Target, a bacterial ParA family protein: MAKTIAFANRKGGCGKTTLAYNVVSYISKINKRVLAIDFDSQAQMTLYAGLMPHTIEYGIYEMLMYFLNKGRRLQKCMKQVRNMFIIPANQNLASFDTAIVNFEHKEMILRDLLMEIEAEYDYVIIDTPPSLGYSTINALAASDFVVIPVKTDFLSLAGLAQMMKVFYKVNVTLNPLLQLLCVVPTMFDTRTRISHEVLEELKDNFGPSMVSDPIRVDVKIAESASHGLSIFDYKPKSRGAQDIKGLVDFLLEKM

Starting binder, a nanobody (VHH): DVQLVESGGGSVQAGGSLRLSCAASGKGYSIYTAGWFRQAPGKEREGVAAGFLSLGIIYYADSVKGRFTVSLDNAENTVYLQMNSLKPEDTALYYCAAKLVSKDDDRPRFGFDYWGQGTQVTVSS

Folding the sequences together gives this model.
């Protein structure tokens, strides 16, 4: 049985895609079967994997639409990148919310698809859009855990409150087994007072066991994305690699 | 033993108000997350409101939004459900649920470990 983890936040620019992809990459290197799903029409995880979204004819949108029509998965939507598998995003995913609006169980489509797939993997990692629409609801309804990256700046806490409301809505109406796994402080700048203040506020409000060690600002993470490589393939000794490895260890222990 | 005890149920005419209380009986524990659920005869239990109350992060079901308000009294370790503009459709057995944590609990989880026995709310036409 796969453990399915959604990386989610209402606010963009919080490092969500970066963390999700690098978590997938690390898990693939420790002899676990991992599936990545890029469920964001901006296709940043697809780009990070070195795939060009405009060249993807068969991605997660096509797999979901095929599943709704035929009751089974479309295997050509699954791509292998190094030691991991990804269901990429393309531009058609932007139409997902509209395409499903009249379906009776429109919140549960991704969950039903994953029931056919999950036995093949130890972990499924979903990168969600920075929105609170049906894509995010589908991802949370399909997941065992949610991880919420939060940028350590003054304005990020309002987005966290909005994300938590959606979490509770999904938890009480659609997925009673859904758990918040942790909050991940991101883009942490050790030199600023505001980064430290936000980190302490997170710990005070969520408890220290619900807040990971922070992911520090590291230019090597951005450089790795431009090369289509995980931080572990690009600069394995960087502080970004160290911080994300620590995060993966923390996540795996909590699960 | 830690228990959740609901009170405040009763009968009221449509348009009326009731305030439900849910008290945690154990010392040394704080309410971490809490929610209210209800079950009408012949229907499945449904979530009414749930949240991370210390932060004011609360989800309300569409059927009660604007009419019901959840609050927390940290000093009394008690969760309240203020129900205004009550309708006959609100008639149900109301359950409180919570996750309680101590200072020494190093593995809190979001979820509901403790449930009350329920308190009846009846709204007549």
């Amino acid at each position: 049985m796969a453990k399915t983890i959604a990386f989610a936040n209402r606010k963009g620019g919080c490092g969500k895609t970066t963390l999700a992809y690098n978590v997938v990459s690390y898990i693939s290197k420790i002899n676990k079967r991992v599936l990545a799903i890029d469920f964001d029409s901006q296709a940043q995880m697809t780009l990070y994997a070195g795939l060009m979204p405009h060249t993807i004819e068969y991605g997660i949108y096509e797999m979901l639409m095929y599943f709704l029509n035929k009751g089974r998965r479309l295997q050509k939507c699954m791509k292998q990148v190094r030691n991991m598998f990804i269901i990429p995003a393309n531009q058609n995913l932007a139409s997902f919310d509209t395409a499903i609006v009249n379906f009776e169980h429109k919140e549960m489509i991704l969950r039903d698809l994953l029931m056919e797939i999950e036995a093949e993997y130890d972990y499924v990692i979903i990168d969600t859009p920075p929105s609170l629409g049906y894509s995010t609801i589908n991802a949370l309804a399909a997941s065992d855990f949610v991880v919420i990256p939060v940028k350590t700046d003054f304005l990020s806490l309002a987005g966290l409150a909005q994300m938590m409301k959606v979490f509770y809505k999904v938890n009480v109406t659609l997925n009673p087994l859904l758990q918040l796994l942790c909050v991940v402080p991101t883009m942490f700048d050790t030199r600023t007072r505001i980064s430290h203040e936000v980190l302490e506020e997170l710990k005070d409000n969520f408890g220290p066991s619900m807040v990971s060690d922070p992911i520090r600002v590291d230019v090597k993470i951005a450089e790795s994305a431009s090369h289509g490589l995980s931080i572990f393939d690009y600069k394995p000794k960087s502080r970004g690699a160290q911080d994300i490895k620590g995060l993966v260890d923390f996540l795996l222990e909590k699960m | 033993d830690v228990q959740l005890v609901e009170s405040g149920g009763g009968s009221v005419q449509a348009g009326g108000s009731l305030r439900l209380s849910c008290a945690a009986s154990g010392k040394g524990y704080s309410i971490y997350t809490a929610g209210w659920f209800r079950q009408a005869p012949g229907k499945e239990r449904e979530g009414v409101a749930a949240g991370f109350l210390s932060l004011g992060i609360i989800y309300y079901a569409d059927s009660v939004k604007g009419r019901f308000t959840v609050s927390l009294d940290n000093a009394e370790n008690t969760v309240y459900l203020q129900m205004n503009s009550l309708k006959p459709e609100d008639t149900a057995l109301y359950y409180c649920a919570a996750k309680l944590v101590s200072k020494d609990d190093d593995r809190p989880r979001f979820g509901f470990d403790y449930w009350g026995q329920g308190t009846q709310v009846t709204v007549s036409s």

The site was a largely helical, hydrophobic surface of the target. From the binder's CDR2, Phe52 and Tyr59 lay against target Tyr168, Ile57 covered Ala161, Met164 and Lys165, and Leu55 rested on Asn205 and Phe206. Binder Tyr32 in CDR1 also met Phe206, framework Phe37 touched Val172, and Phe110 in CDR3 sat among nonpolar target side chains.

All structures and effects on binding were computed, and none was tested experimentally. Each variant was compared with the parent sequence, the best design up to that point.

## Variant 1: Leu55Pro

Benchmarked against the parent sequence, Leu55Pro ranked lower for predicted binding. The CDR2 leucine had lain against target Asn205 and Phe206, whereas the proline variant could not be placed reliably. Proline has less reach and restricts the backbone, so it may have both shortened the contact and bent the loop. The mutation was dropped.

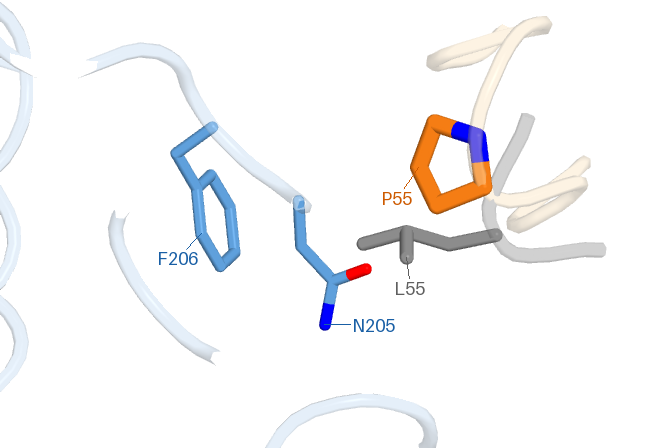
Leu55Pro beside target Asn205 and Phe206, with the old side chain in gray, the new one in orange and target residues in blue. Dashes in these pictures mark polar contacts in a single prediction; some don't hold up in repeat predictions, and the text doesn't count them.

## Variant 2: Gly51Asn

Once Gly51Asn was introduced, the modeled interaction weakened sharply. Gly51 in CDR2 had only grazed target Tyr168, and with asparagine no dependable binding arrangement emerged. The position may have lacked room for a side chain, or needed a backbone shape that glycine adopts most easily. Glycine was retained.

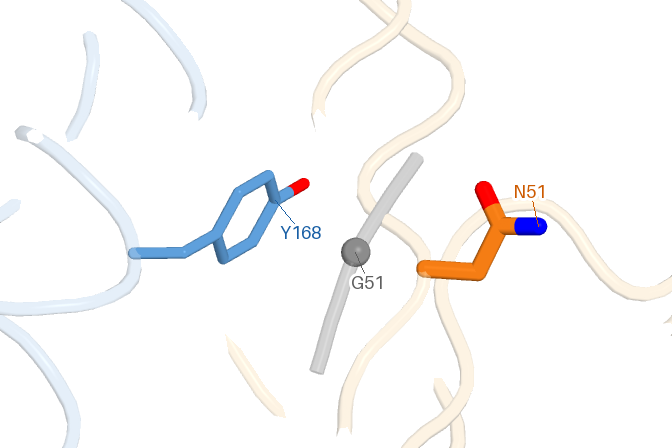
Gly51Asn near target Tyr168, with the variant laid onto the earlier design's pose.

## Variant 3: Tyr32Leu/Gly51Leu/Phe52Trp

For Tyr32Leu/Gly51Leu/Phe52Trp, predicted affinity was far lower than for the parent sequence. Binder Tyr32 had leaned on target Phe206 and hydrogen-bonded to its backbone. Binder Phe52 had contacted Tyr168, Asn205 and Phe206, with a backbone hydrogen bond to Tyr168. The variant's placement was uncertain. Losing Gly51 could have been enough, but the three effects were not separable, and all three mutations were discarded.

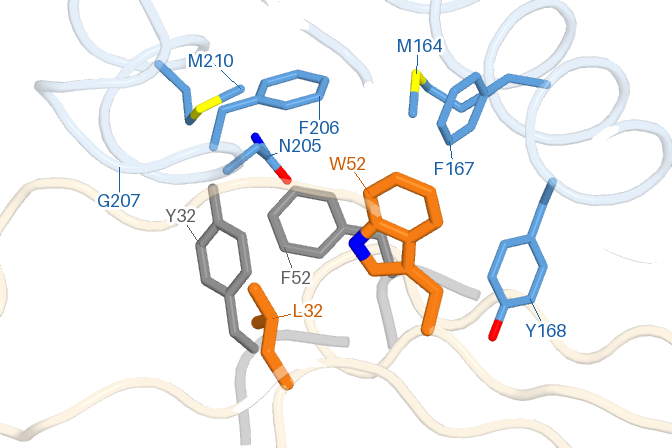
Phe52Trp and Tyr32Leu among target residues including Met164, Tyr168, Asn205 and Phe206.

## Variant 4: Pro108Tyr

Pro108Tyr made predicted binding stronger. The CDR3 proline had scarcely reached target Ser209 and Met210, while tyrosine settled against Met210. Elsewhere, binder Ala50 gained contact with target Tyr168. A longer side chain, perhaps helped by a freer backbone, probably covered the methionine better. This variant became the parent sequence.

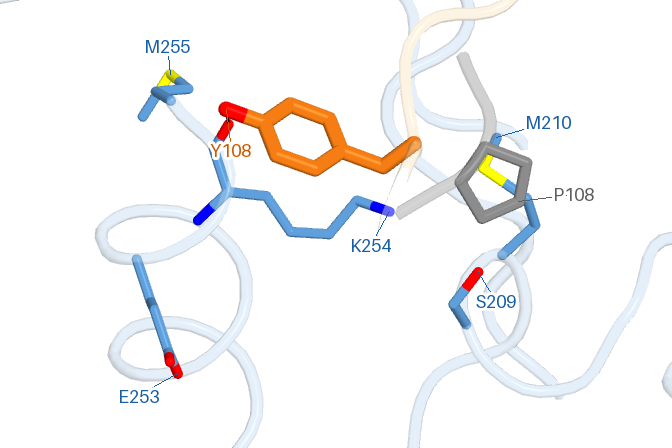
Pro108Tyr with target Ser209, Met210 and Glu253 through Met255.

## Variant 5: Ser54Glu/Asp105Glu/Tyr108Arg

Ser54Glu/Asp105Glu/Tyr108Arg was predicted to impair binding to the target. Binder positions 54 in CDR2 and 105 in CDR3 had no consistent target contact before or after. At 108, the contact with target Met210 gave way to a hydrogen bond from the arginine's backbone to Lys254. Lost packing or the new glutamates could have contributed, but the contacts did not identify a cause. The parent sequence stood.

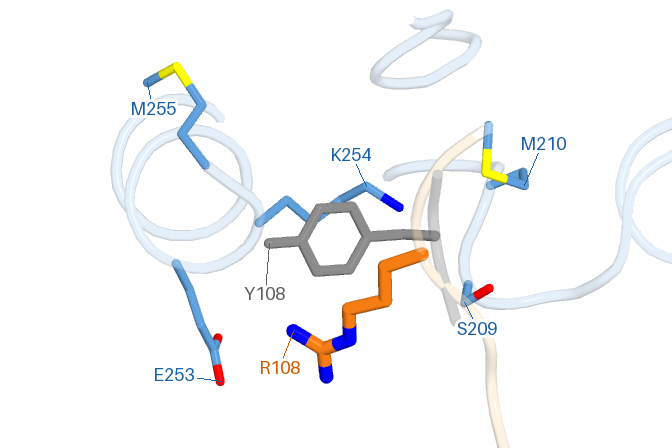
Tyr108Arg with target Ser209, Met210 and Glu253 through Met255.

## Variant 6: Tyr59His

Compared with the parent sequence, Tyr59His ranked far lower for computed binding. Histidine at this CDR2 position still touched target Tyr168, Lys169 and Val172. Elsewhere, however, binder Thr33 lost its hydrogen bond to Tyr168, Phe37 left Val172, and Phe110 left Phe167, although Tyr32 gained a hydrogen bond to the target's Gly207 backbone. The larger tyrosine ring may have been needed to seat the surrounding interface, and it was kept.

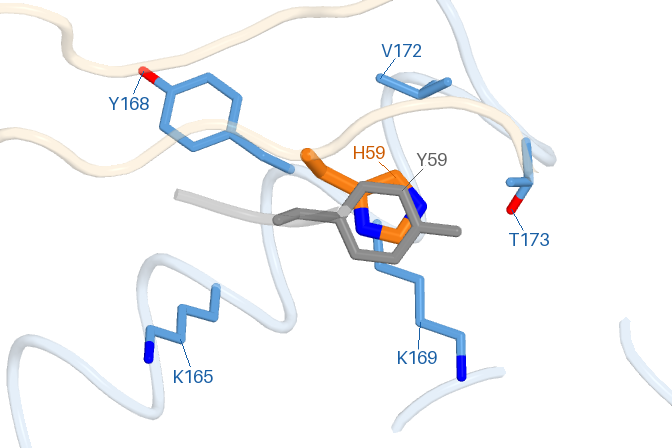
Tyr59His facing target Lys165, Tyr168, Lys169, Val172 and Thr173.

## Variant 7: Tyr32Trp/Thr33Glu/Phe110Tyr

With Tyr32Trp/Thr33Glu/Phe110Tyr in place, the predicted interaction became much weaker. No trustworthy pose was obtained. Previously, binder Tyr32 had engaged target Phe206, Thr33 had hydrogen-bonded to Tyr168, and Phe110 had nestled among Met164, Phe167, Tyr168, Leu180, Phe206 and Met210. Added bulk and charge in CDR1, or a hydroxyl in that nonpolar pocket, were all plausible costs. None of the mutations was carried forward.

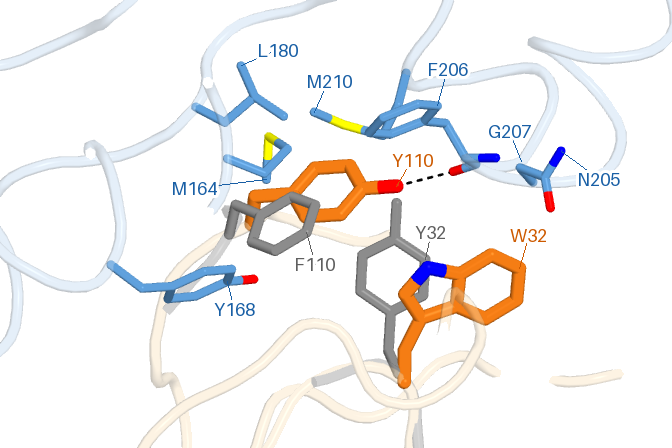
Phe110Tyr and Tyr32Trp among target residues including Met164, Tyr168, Leu180, Phe206 and Met210.

## Variant 8: Tyr108Arg

For Tyr108Arg alone, expected affinity was similar to that of the parent sequence. Arginine lay against target Met210 as tyrosine had, suggesting that its long aliphatic stem could substitute for a ring. This mutation by itself therefore did not account for the decline in variant 5. With no gain, Tyr108 stayed.

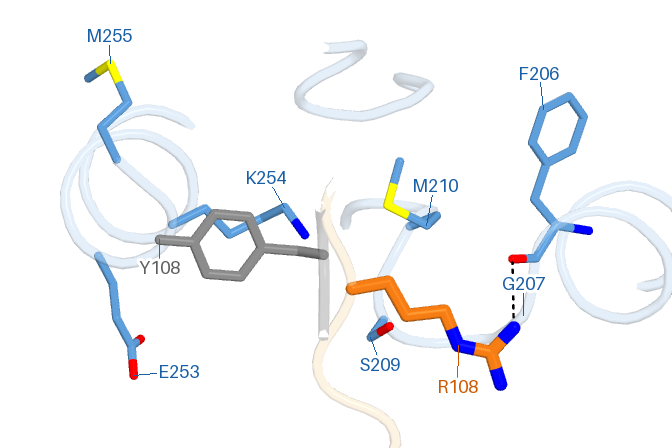
Tyr108Arg near target residues including Phe206, Ser209, Met210 and Lys254.

## Variant 9: Phe110Ile

Phe110Ile strengthened modeled binding. Isoleucine gave up target Met164 and Phe206, kept Phe167, Tyr168, Leu180 and Met210, and formed a backbone-to-backbone hydrogen bond with Leu180. Binder Gly47 made a similar bond with target Val172, and binder Arg109 reached Phe145 and hydrogen-bonded to Gln179, while Phe52 lost Asn205. The more compact side chain may have let CDR3 draw closer to the target's backbone. The mutation joined the parent sequence.

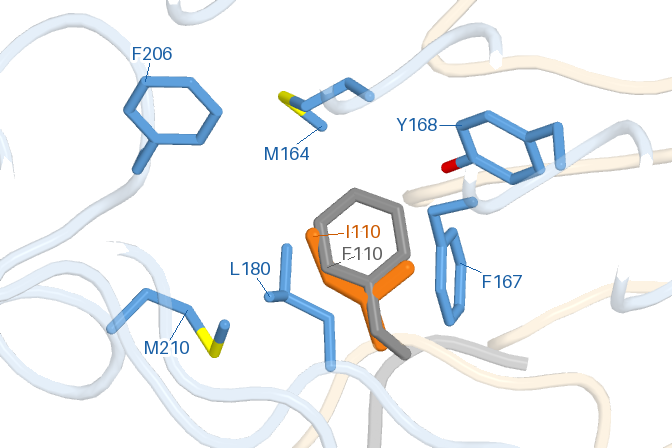
Phe110Ile amid target Met164, Phe167, Tyr168, Leu180, Phe206 and Met210.

## Variant 10: Lys99Arg/Asp106Lys/Arg107Tyr

Lys99Arg/Asp106Lys/Arg107Tyr, all in CDR3, brought a predicted improvement in binding. Arg99 hydrogen-bonded to target Gln179, where lysine had made no lasting contact. Position 106 kept its backbone hydrogen bond to target Ser209. Tyr107 gave up arginine's salt bridge with target Glu253 but hydrogen-bonded to that residue and rested on both it and Lys254. Binder Gly51 gained a backbone hydrogen bond to Tyr168, and Arg109 stopped packing against Met255. No single mutation could be credited from this variant, and all three were carried forward.

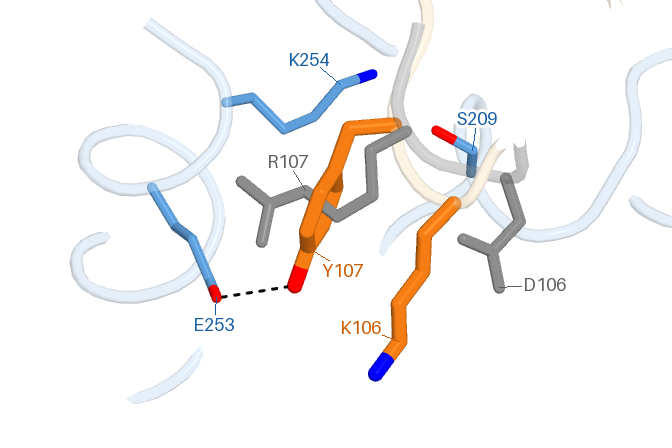
Arg107Tyr and Asp106Lys with target Ser209, Glu253 and Lys254.

## Variant 11: Tyr59Met

Set against the parent sequence, Tyr59Met ranked far lower for predicted binding. Tyrosine had spanned target Tyr168, Lys169, Val172 and Thr173, and the methionine variant found no convincing placement. Together with the histidine result, this suggested that neither a flexible hydrophobic chain nor a small ring could replace tyrosine's broad face on this helix. The mutation was rejected.

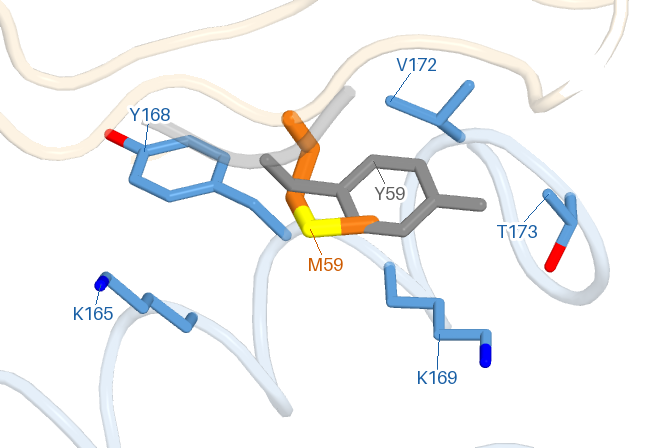
Tyr59Met beside target Lys165, Tyr168, Lys169, Val172 and Thr173.

## Variant 12: Lys106Asp

Once Lys106Asp restored the starting residue, the computed interaction weakened greatly. The backbone hydrogen bond to target Ser209 persisted, and binder Ile110 gained contact with Gln179, but Thr33, Gly51 and Phe52 all lost their hydrogen bonds to target Tyr168. Local contacts did not explain this. The charge reversal might have shifted the binder, perhaps through repulsion from target Glu253. Lys106 was retained.

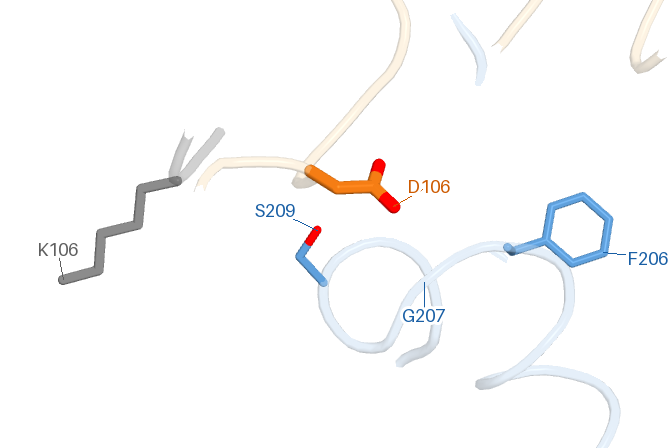
Lys106Asp near target Phe206, Gly207 and Ser209, with the old binder laid onto the new pose.

## Variant 13: Ile110Val

Predicted affinity for Ile110Val fell far below that of the parent sequence. Valine kept target Phe167, Tyr168 and Leu180, including the backbone hydrogen bond, but no longer reached Met210. Binder Tyr108 lost its packing against Ser209, and Arg109 lost both its Leu181 contact and its hydrogen bond to the Met255 backbone. Being one carbon smaller, valine probably underfilled the pocket and loosened the adjoining loop. Isoleucine stayed.

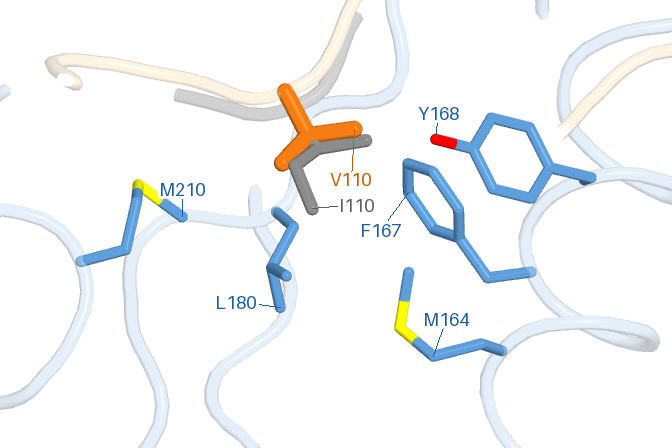
Ile110Val amid target Met164, Phe167, Tyr168, Leu180 and Met210.

## Variant 14: Tyr32Trp/Gly51Ile/Tyr107Leu

Tyr32Trp/Gly51Ile/Tyr107Leu made predicted binding much weaker. Each replaced residue had hydrogen-bonded to the target: Tyr32 to the Phe206 backbone, Gly51 to Tyr168 and Tyr107 to Glu253. The variant could not be positioned with confidence. Crowding at 32 or 51 and loss of the hydroxyl at 107 were possible causes that could not be told apart. The parent sequence was unchanged.

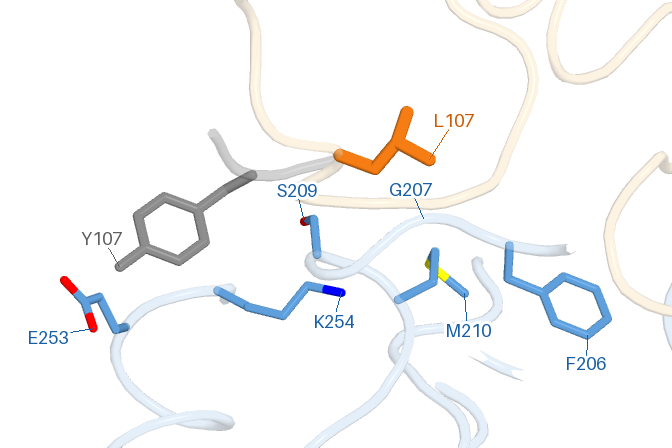
Tyr107Leu near target residues including Ser209, Met210, Glu253 and Lys254, with the variant laid onto the earlier design's pose.

## Final design and target preferences

The best design was variant 10: DVQLVESGGGSVQAGGSLRLSCAASGKGYSIYTAGWFRQAPGKEREGVAAGFLSLGIIYYADSVKGRFTVSLDNAENTVYLQMNSLKPEDTALYYCAARLVSKDDKYYRIGFDYWGQGTQVTVSS

It differed from the start by Lys99Arg/Asp106Lys/Arg107Tyr/Pro108Tyr/Phe110Ile, all in CDR3. Its predicted binding was far better than that of the starting design, and its interface was modeled with confidence.

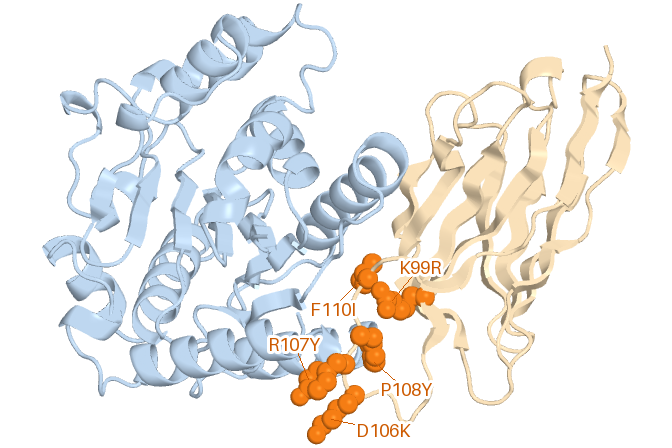
The whole final complex, with the target in pale blue, the binder in pale orange and side chains that differ from the start as orange spheres.

The predictions favored a binder that surrounded target Tyr168, with hydrogen bonds from Thr33 and the backbones of Gly51 and Phe52, and aromatic packing from Phe52, Tyr59 and Phe112. Binder Tyr32 and Leu55 covered target Phe206. At 110, isoleucine suited the hydrophobic pocket better than phenylalanine or valine, apparently by reaching target Met210 while allowing backbone pairing with Leu180.

Elsewhere in CDR3, the predictions favored a long side chain at 108 against target Met210, either tyrosine or arginine, and lysine over aspartate at 106. Binder Arg99 and Arg109 hydrogen-bonded to target Gln179, and Tyr107 to Glu253, though their individual contributions were not isolated.

The changes to avoid were proline at 55, histidine or methionine at 59, aspartate at 106, valine at 110 and, most likely, any side chain at 51. Replacements at 32, 33 and 52 were disfavored only in combinations, so their separate effects remained unknown.